User: Which surface of the sulfur reduction protein DsrE, from a Nitrospirota bacterium, does this antibody Fv cover?

Target: MSLERQKKLVILQTSGLDTPFRLPSPFFIATAAAAMEMEAIMVFTAKGCGILKKGEAAKVLIKKGGKSIAYFLNLALDAGVKFYYCQPGLELMDMSADELIKEVDGVIGAAAFVDMVQEADIVLTF

Starting Fv: VH: EVQLVESGGGLVQPGGSLRLSCAASGFSLDDYGTHWVRQAPGKGLEWVASIFPEYDFIYYADSVKGRFTISADTSKNTAYLQMNSLRAEDTAVYYCARQDFGRGLDYWGQGTLVTVSS VL: DIQMTQSPSSLSASVGDRVTITCRASQSNPKGLAWYQQKPGKAPKLLIYSVDDLQSGVPSRFSGSRSGTDFTLTISSLQPEDFATYYCQQQQFMILTFGQGTKVEIK

Here is the predicted structure of the unmutated complex.
């Protein structure tokens, strides 16, 4: 009898493409959580919203000759990681929602985020 | 040019073993997912196994779990499917296919025929 | 496990017809449905990924759409070279599921 409910991991992604060496870890950790059959969610805010702008992650390499941020983003998408963004974060970046990749699952506000993390087993911020 | 070439198919008796190879060129297996998909004569497509070598993610269809082993040798840019305890229902053309992350199976090999018969 | 029910199993149509093929998924998957074309004796060819993204080199007469758990491949004006079998495919984690296939025959 399986009585274990699905565990939930939530990442609040605040850093963006201006600090590329910070970015592989959150995507890889979310991917690993999804591979472990957890519900894995990334919530993008502040400069993190810039990662979700169409085409931008592909332009940024971790290091010379290395993988782009898009490699890690696409791996997380294939693993079933859910992506949400914060509307004020888009506004600070002078972006609109139609500039985002289509794989974004939705928008989340502060109250909804707090409700989400109250139900989460693991909460990380990058 | 991106290419995948399967080899190792043939006729084998039930209970026997066979090792399939999928030699890749034009890209590194380390950067992509590799899938084995089979098709029995006159039937549809059936997923068999997957490997993502860089992260060591390996998955099998229930119908082959415990009998088949997928692996990769990234130094040879080749994936393998070791098939043990073969059954008549394993008779199929076996394709290997590449998956670009966030996309579908964009490149497929020509397939290699495996026939399991007395 | 995700189940994919593809319909119809076969159809006949004339050159120039609008053709629609449907896959129904047993559960919602917002990110990963692809469509493949397979001609006899050949490997499958990717047509559409992520529900509605056209693979490079695929003619624009092919399109994909979604309504809930129902996914549709449309060929707006059937051409003689479109005689083939079509498969939908979904992925959950690293597990792939194919539909049963739809054979398109030219009248």
């Amino acid at each position: 009898m399986s009585l274990e409910r699905q565990k939930k991991l939530v990442i609040l992604q605040t850093s963006g493409l201006d600090t590329p060496f910070r970015l592989p870890s959150p995507f890889f950790i979310a991917t690993a959580a999804a591979a472990m059959e957890m519900e894995a969610i990334m919530v993008f805010t502040a400069k993190g919203c810039g990662i979700l702008k169409k085409g931008e992650a592909a332009k940024v390499l971790i290091k010379k000759g290395g993988k782009s941020i898009a490699y890690f983003l696409n791996l997380a998408l294939d693993a079933g990681v859910k992506f949400y963004y914060c509307q004020p974060g888009l506004e600070l970046m002078d972006m609109s929602a139609d500039e985002l990749i289509k794989e974004v699952d939705g928008v989340i506000g502060a109250a909804a985020f707090v409700d989400m993390v109250q139900e989460a087993d693991i909460v990380l911020t990058f | 040019e991106v290419q995948l070439v399967e080899s190792g198919g043939g006729l084998v008796q039930p209970g026997g073993s066979l090792r399939l190879s999928c030699a890749a060129s034009g890209f590194s297996l380390d950067d992509y997912g590799t899938h084995w998909v089979r098709q029995a004569p006159g039937k549809g497509l059936e997923w068999v196994a997957s490997i993502f070598p860089e992260y060591d993610f390996i998955y099998y269809a229930d119908s082959v779990k415990g009998r088949f082993t997928i692996s990769a040798d990234t130094s040879k840019n080749t994936a393998y499917l070791q098939m043990n305890s073969l059954r008549a229902e394993d008779t199929a053309v076996y394709y290997c296919a590449r998956q670009d992350f966030g996309r579908g199976l964009d490149y497929w090999g020509q397939g290699t025929l495996v026939t399991v018969s007395s | 496990d995700i189940q994919m029910t593809q319909s119809p199993s076969s159809l006949s149509a004339s050159v120039g017809d609008r053709v629609t093929i449907t896959c129904r998924a047993s559960q919602s998957n917002p990110k990963g449905l692809a469509w493949y074309q397979q001609k006899p004796g050949k490997a499958p060819k990717l047509l559409i990924y992520s529900v509605d993204d056209l693979q490079s080199g695929v003619p624009s007469r092919f399109s994909g759409s979604r309504s809930g758990t129902d996914f549709t491949l449309t060929i707006s004006s059937l051409q003689p070279e479109d005689f083939a079998t079509y498969y939908c495919q979904q992925q959950q984690f690293m597990i792939l599921t194919f539909g049963q296939g739809t054979k398109v025959e030219i009248k």

Reply: It covers a largely hydrophobic helical patch, including F28, T31, A35, Y71 and L75, with acidic D78 alongside and charged K67, K102, E103 and D105 in nearby loops. Numbering is sequential along each chain, and binder residues carry VH or VL. All structures and binding outcomes here are computed, not measured.

User: What would you anticipate from VH G102A?

Reply: A large predicted decline. The glycine's backbone hydrogen-bonds to target D78, whereas the alanine design has no reliable pose. A methyl group may crowd this approach or disfavor the loop's shape.

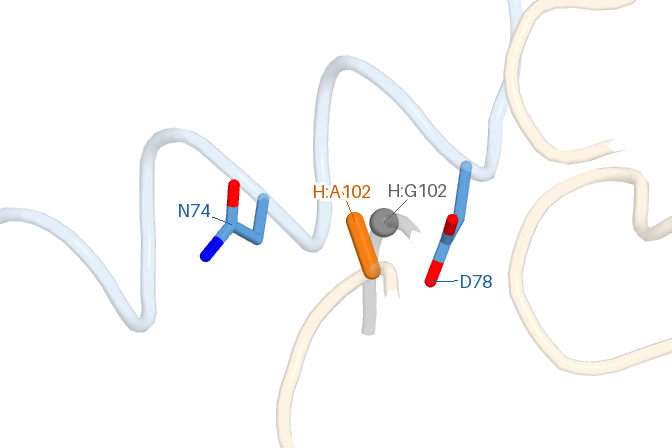
VH G102A near target N74 and D78, with old side chains gray, new ones orange and target residues blue. The close-ups each come from a single predicted structure, whose polar contacts are dashed; some don't hold up in repeat predictions, and the text doesn't count them.

User: Do VH Y55R, VH F57Y and VL D53Y together tighten or loosen binding?

Reply: They loosen it greatly in the model. Originally VH Y55 rests on target F28, Y71 and L75, VH F57 on T31 and A35, and VL D53 pairs with K102. No convincing complex remains, and no single mutation can be blamed.

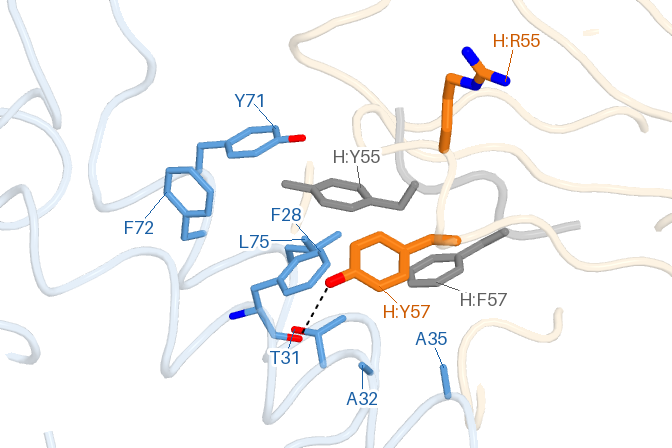
VH F57Y and Y55R with target F28, T31, A35, Y71 and L75.

User: Where does VL Q92R stand against the starting design?

Reply: Far ahead in predicted binding, so it becomes the incumbent, the best design so far. The glutamine has no stable contact, and the arginine only grazes target D78. Elsewhere, VH D31 gains bonds to K67 and Y71, and VH F52 meets L75, while some other packing disappears. The benefit may be indirect.

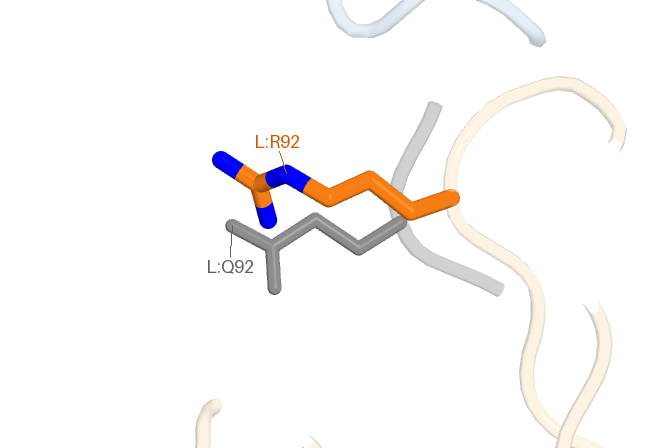
VL Q92R, with no target residue near enough to draw.

User: What do you expect from adding VH E54R, VL S50F and VL D52H?

Reply: A steep computed decline, with no dependable pose. VH E54 and VL D52 form salt bridges with target K67 and K102 respectively, and VL S50 has a backbone hydrogen bond to K102. Removing acids that face lysines plausibly hurts, though the effects are inseparable.

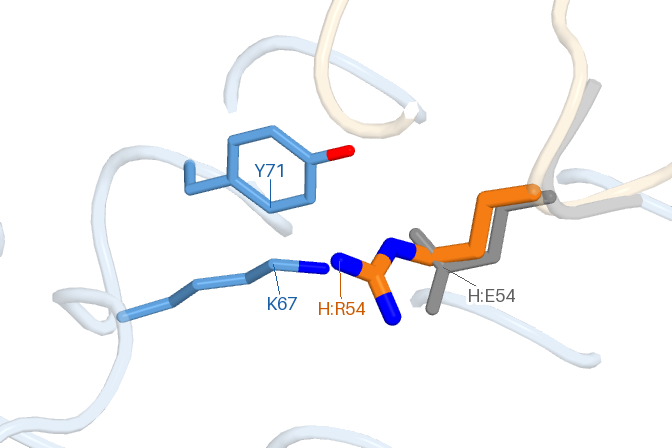
VH E54R laid onto the earlier pose, beside target K67 and Y71.

User: Does VL D53S tighten or loosen things?

Reply: Predicted binding loosens sharply. The aspartate pairs with target K102 but sits near like-charged E103. Serine removes both charge interactions and leaves no credible pose, suggesting that the attraction outweighs the repulsion.

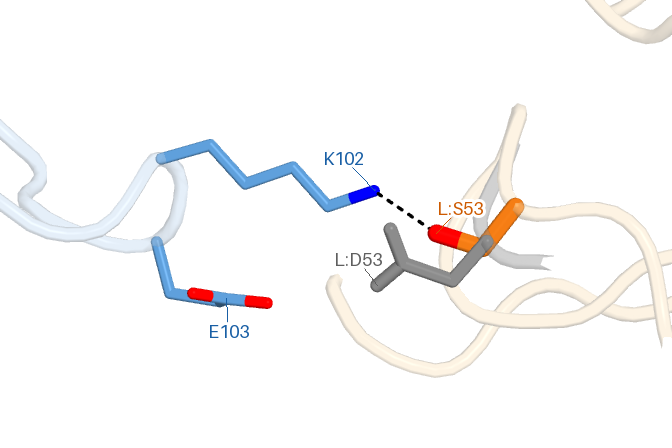
VL D53S beside target K102 and E103.

User: How does VL G32A compare with the incumbent?

Reply: It is predicted to be ahead, and is carried forward. Glycine makes no lasting contact, while alanine brushes target D78. VL N29 gains hydrogen bonds to the backbone of L77 and D78, and VL F93 trades L75 for T31. Alanine may steady CDR-L1.

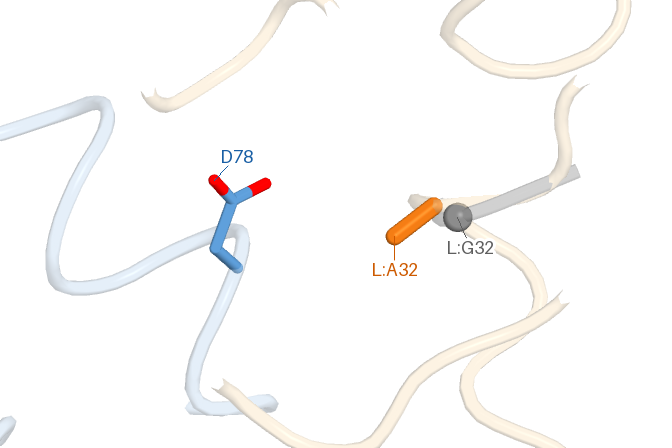
VL G32A near target D78.

User: What would VH R103Y do?

Reply: Expect a large decline, with no trustworthy pose. This CDR-H3 arginine has no persistent target contact, so contacts do not explain the loss.

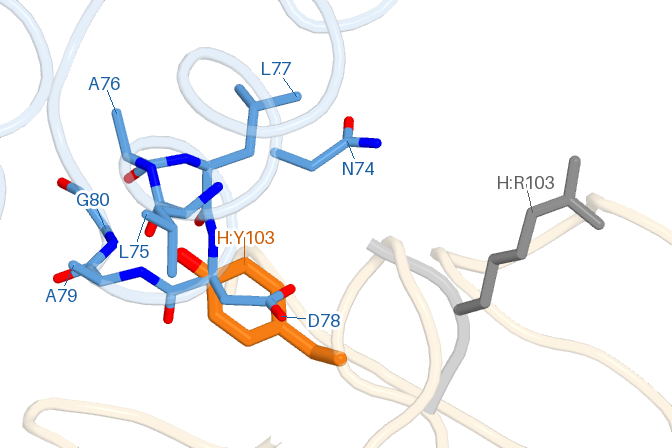
VH R103Y laid onto the earlier pose, near target residues N74 through G80.

User: Is binding tighter or looser with VL R92N?

Reply: Looser, by prediction. In the incumbent, the arginine lies against target E37. The shorter asparagine holds no contact, and VL N29 and K31 lose hydrogen bonds to the backbone of L77, D78 and V81. Arginine seems to help seat the light chain in this setting.

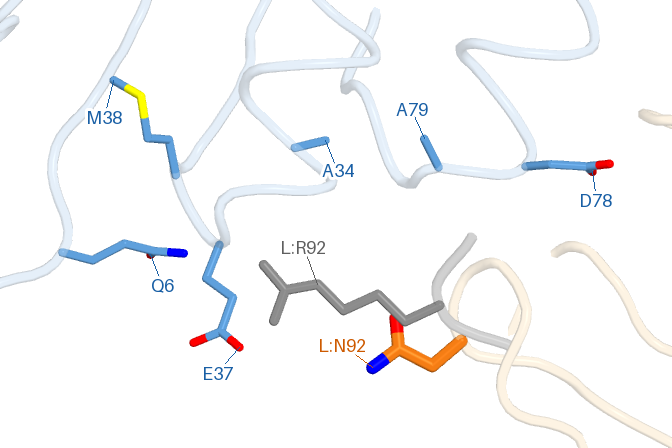
VL R92N with target A34, E37, D78 and A79.

User: Where does a design with VH E54D, Q99K and F101Q stand?

Reply: Behind the incumbent, as modelled. VH D54 preserves the salt bridge to target K67, and VH K99 turns a hydrogen bond with D78 into a salt bridge. VH Q101 keeps the ring's contacts with Y71, N74 and L75 and adds a backbone bond to N74, but loses D78. Losing the ring may outweigh the added charge pair, though these mutations are not isolated.

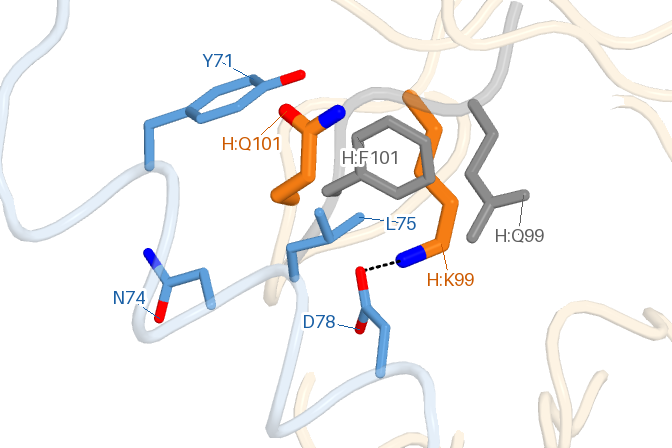
VH F101Q and Q99K with target Y71, N74, L75 and D78.

User: What do you anticipate for VL F93L?

Reply: A computed decline. Phenylalanine covers target T31, A35, D78 and A79, and its backbone bonds to that of D78. Leucine reaches only A34 and A35, without that bond. The broader ring probably fills this site better.

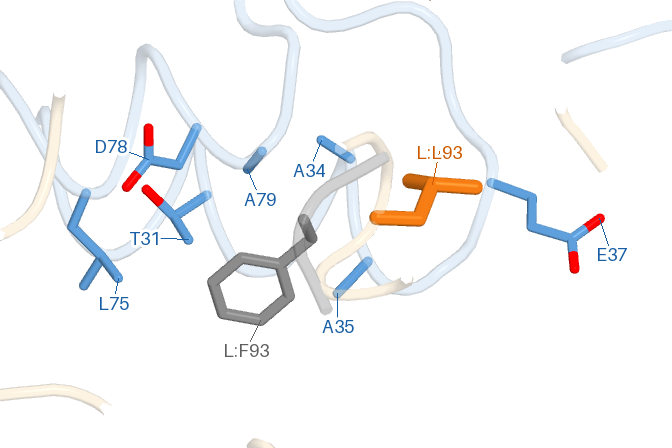
VL F93L with target T31, A34, A35, D78 and A79.

User: Does VH F101Y tighten or loosen binding?

Reply: It loosens it greatly, going by the prediction. Tyrosine retains target Y71, N74 and L75 but loses D78, and VH D31, VH F52 and VL N29 also shed contacts. The extra hydroxyl may not fit.

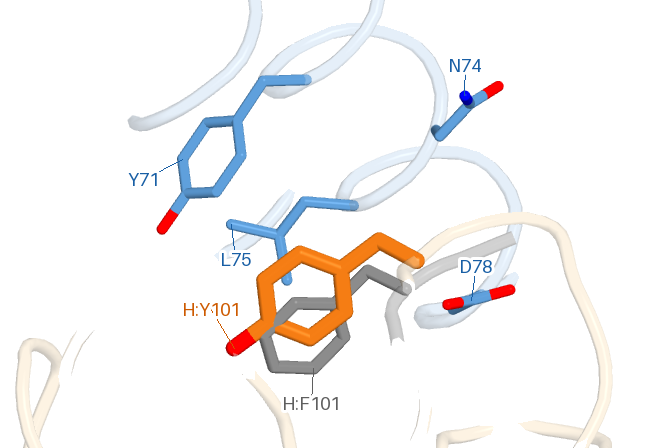
VH F101Y with target Y71, N74, L75 and D78.

User: Where does VH Y55W stand?

Reply: Behind in predicted binding. Tyrosine now rests only on target F28. Tryptophan adds packing with F72 and L75 and a hydrogen bond to Y71, so the richer contacts do not account for the result.

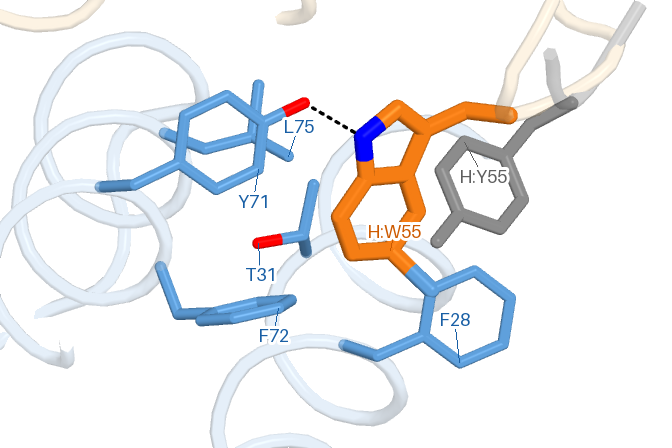
VH Y55W with target F28, Y71, F72 and L75.

User: What would you expect from VH F52L, VH D100N and VL R92N together?

Reply: A predicted improvement, making this the incumbent. VH L52 only skims target Y71 and L75, where phenylalanine presses on L75. VH N100 grazes D78 as aspartate does, and VL N92 gives up E37 for faint contact with D78 and A79. Elsewhere, VH F101 gains a backbone bond to N74, VL N29 reaches G80, and VL F93 regains L75.

Since VL R92N alone fares worse, the gain presumably depends on one or both VH mutations. Removing an acid near D78 may ease repulsion, but that is not isolated.

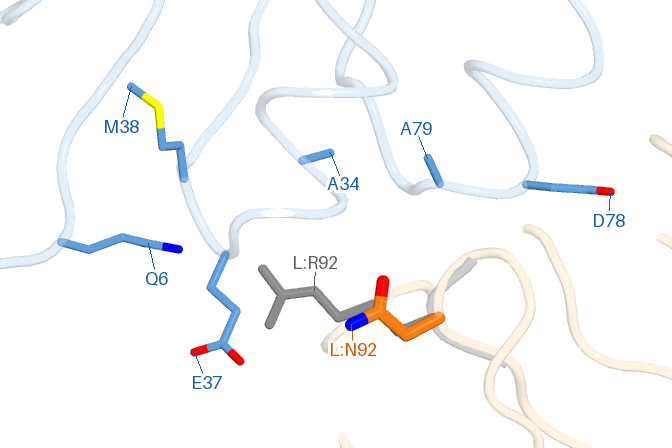
VL R92N in the combined design, with target E37, D78 and A79.

User: On this incumbent, does VH F101Y tighten or loosen binding?

Reply: Modelled binding again loosens sharply. This time tyrosine keeps target D78 but loses Y71 and the backbone bond to N74. In neither setting does it reproduce all of phenylalanine's packing, which suggests a snug site.

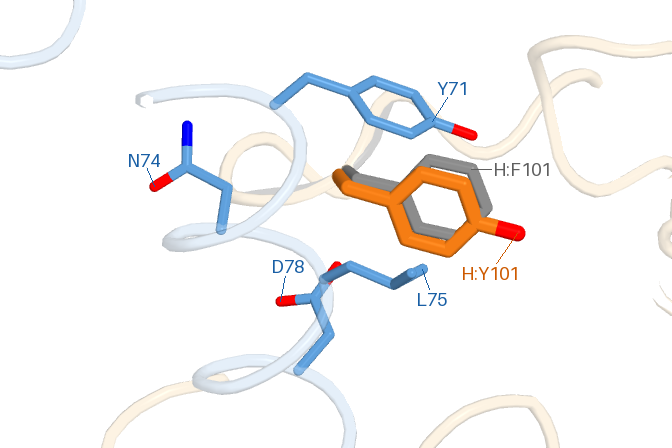
VH F101Y in the updated design, with target Y71, N74, L75 and D78.

User: How does VH Y55F compare?

Reply: About level in predicted binding, so the incumbent stays. Either ring lies against target F28, although VH F101 loses its backbone bond to N74. The hydroxyl at VH 55 appears dispensable.

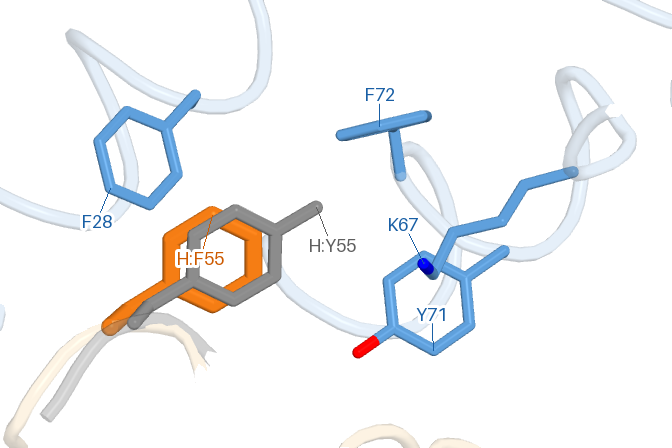
VH Y55F with target F28, K67, Y71 and F72.

User: Which design is best overall, and what does this target want?

Reply: The best carries VH F52L and D100N with VL G32A and Q92N, and is predicted to bind far better than the start.

Best design: VH: EVQLVESGGGLVQPGGSLRLSCAASGFSLDDYGTHWVRQAPGKGLEWVASILPEYDFIYYADSVKGRFTISADTSKNTAYLQMNSLRAEDTAVYYCARQNFGRGLDYWGQGTLVTVSS VL: DIQMTQSPSSLSASVGDRVTITCRASQSNPKALAWYQQKPGKAPKLLIYSVDDLQSGVPSRFSGSRSGTDFTLTISSLQPEDFATYYCQQQNFMILTFGQGTKVEIK

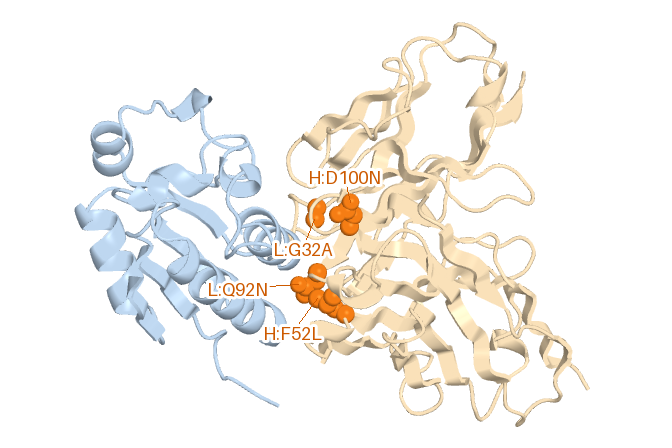
The final complex, with the target pale blue, the binder pale orange and changed side chains as orange spheres.

The predictions favor phenylalanine at VH 101, against target Y71, N74, L75 and D78, and at VL 93, against T31, L75, D78 and A79. Target F28 takes the rings of VH 55 and VH F57, with tyrosine or phenylalanine suiting VH 55.

Around this core, the modelled interface surrounds D78 with hydrogen bonds from VH Q99, VL Q91 and the backbone of VH G102. Acids face the lysines: VH D31 and E54 at K67, and VL D52 and D53 at K102. VL K31 pairs with D105, while VL N29 holds the target's backbone, apparently helped by alanine at VL 32. The preference at VL 92 depends on the accompanying mutations.

The predictions argue against alanine at VH 102, tyrosine at VH 101 or 103, tryptophan at VH 55, leucine at VL 93, and removing the acid at VL 53.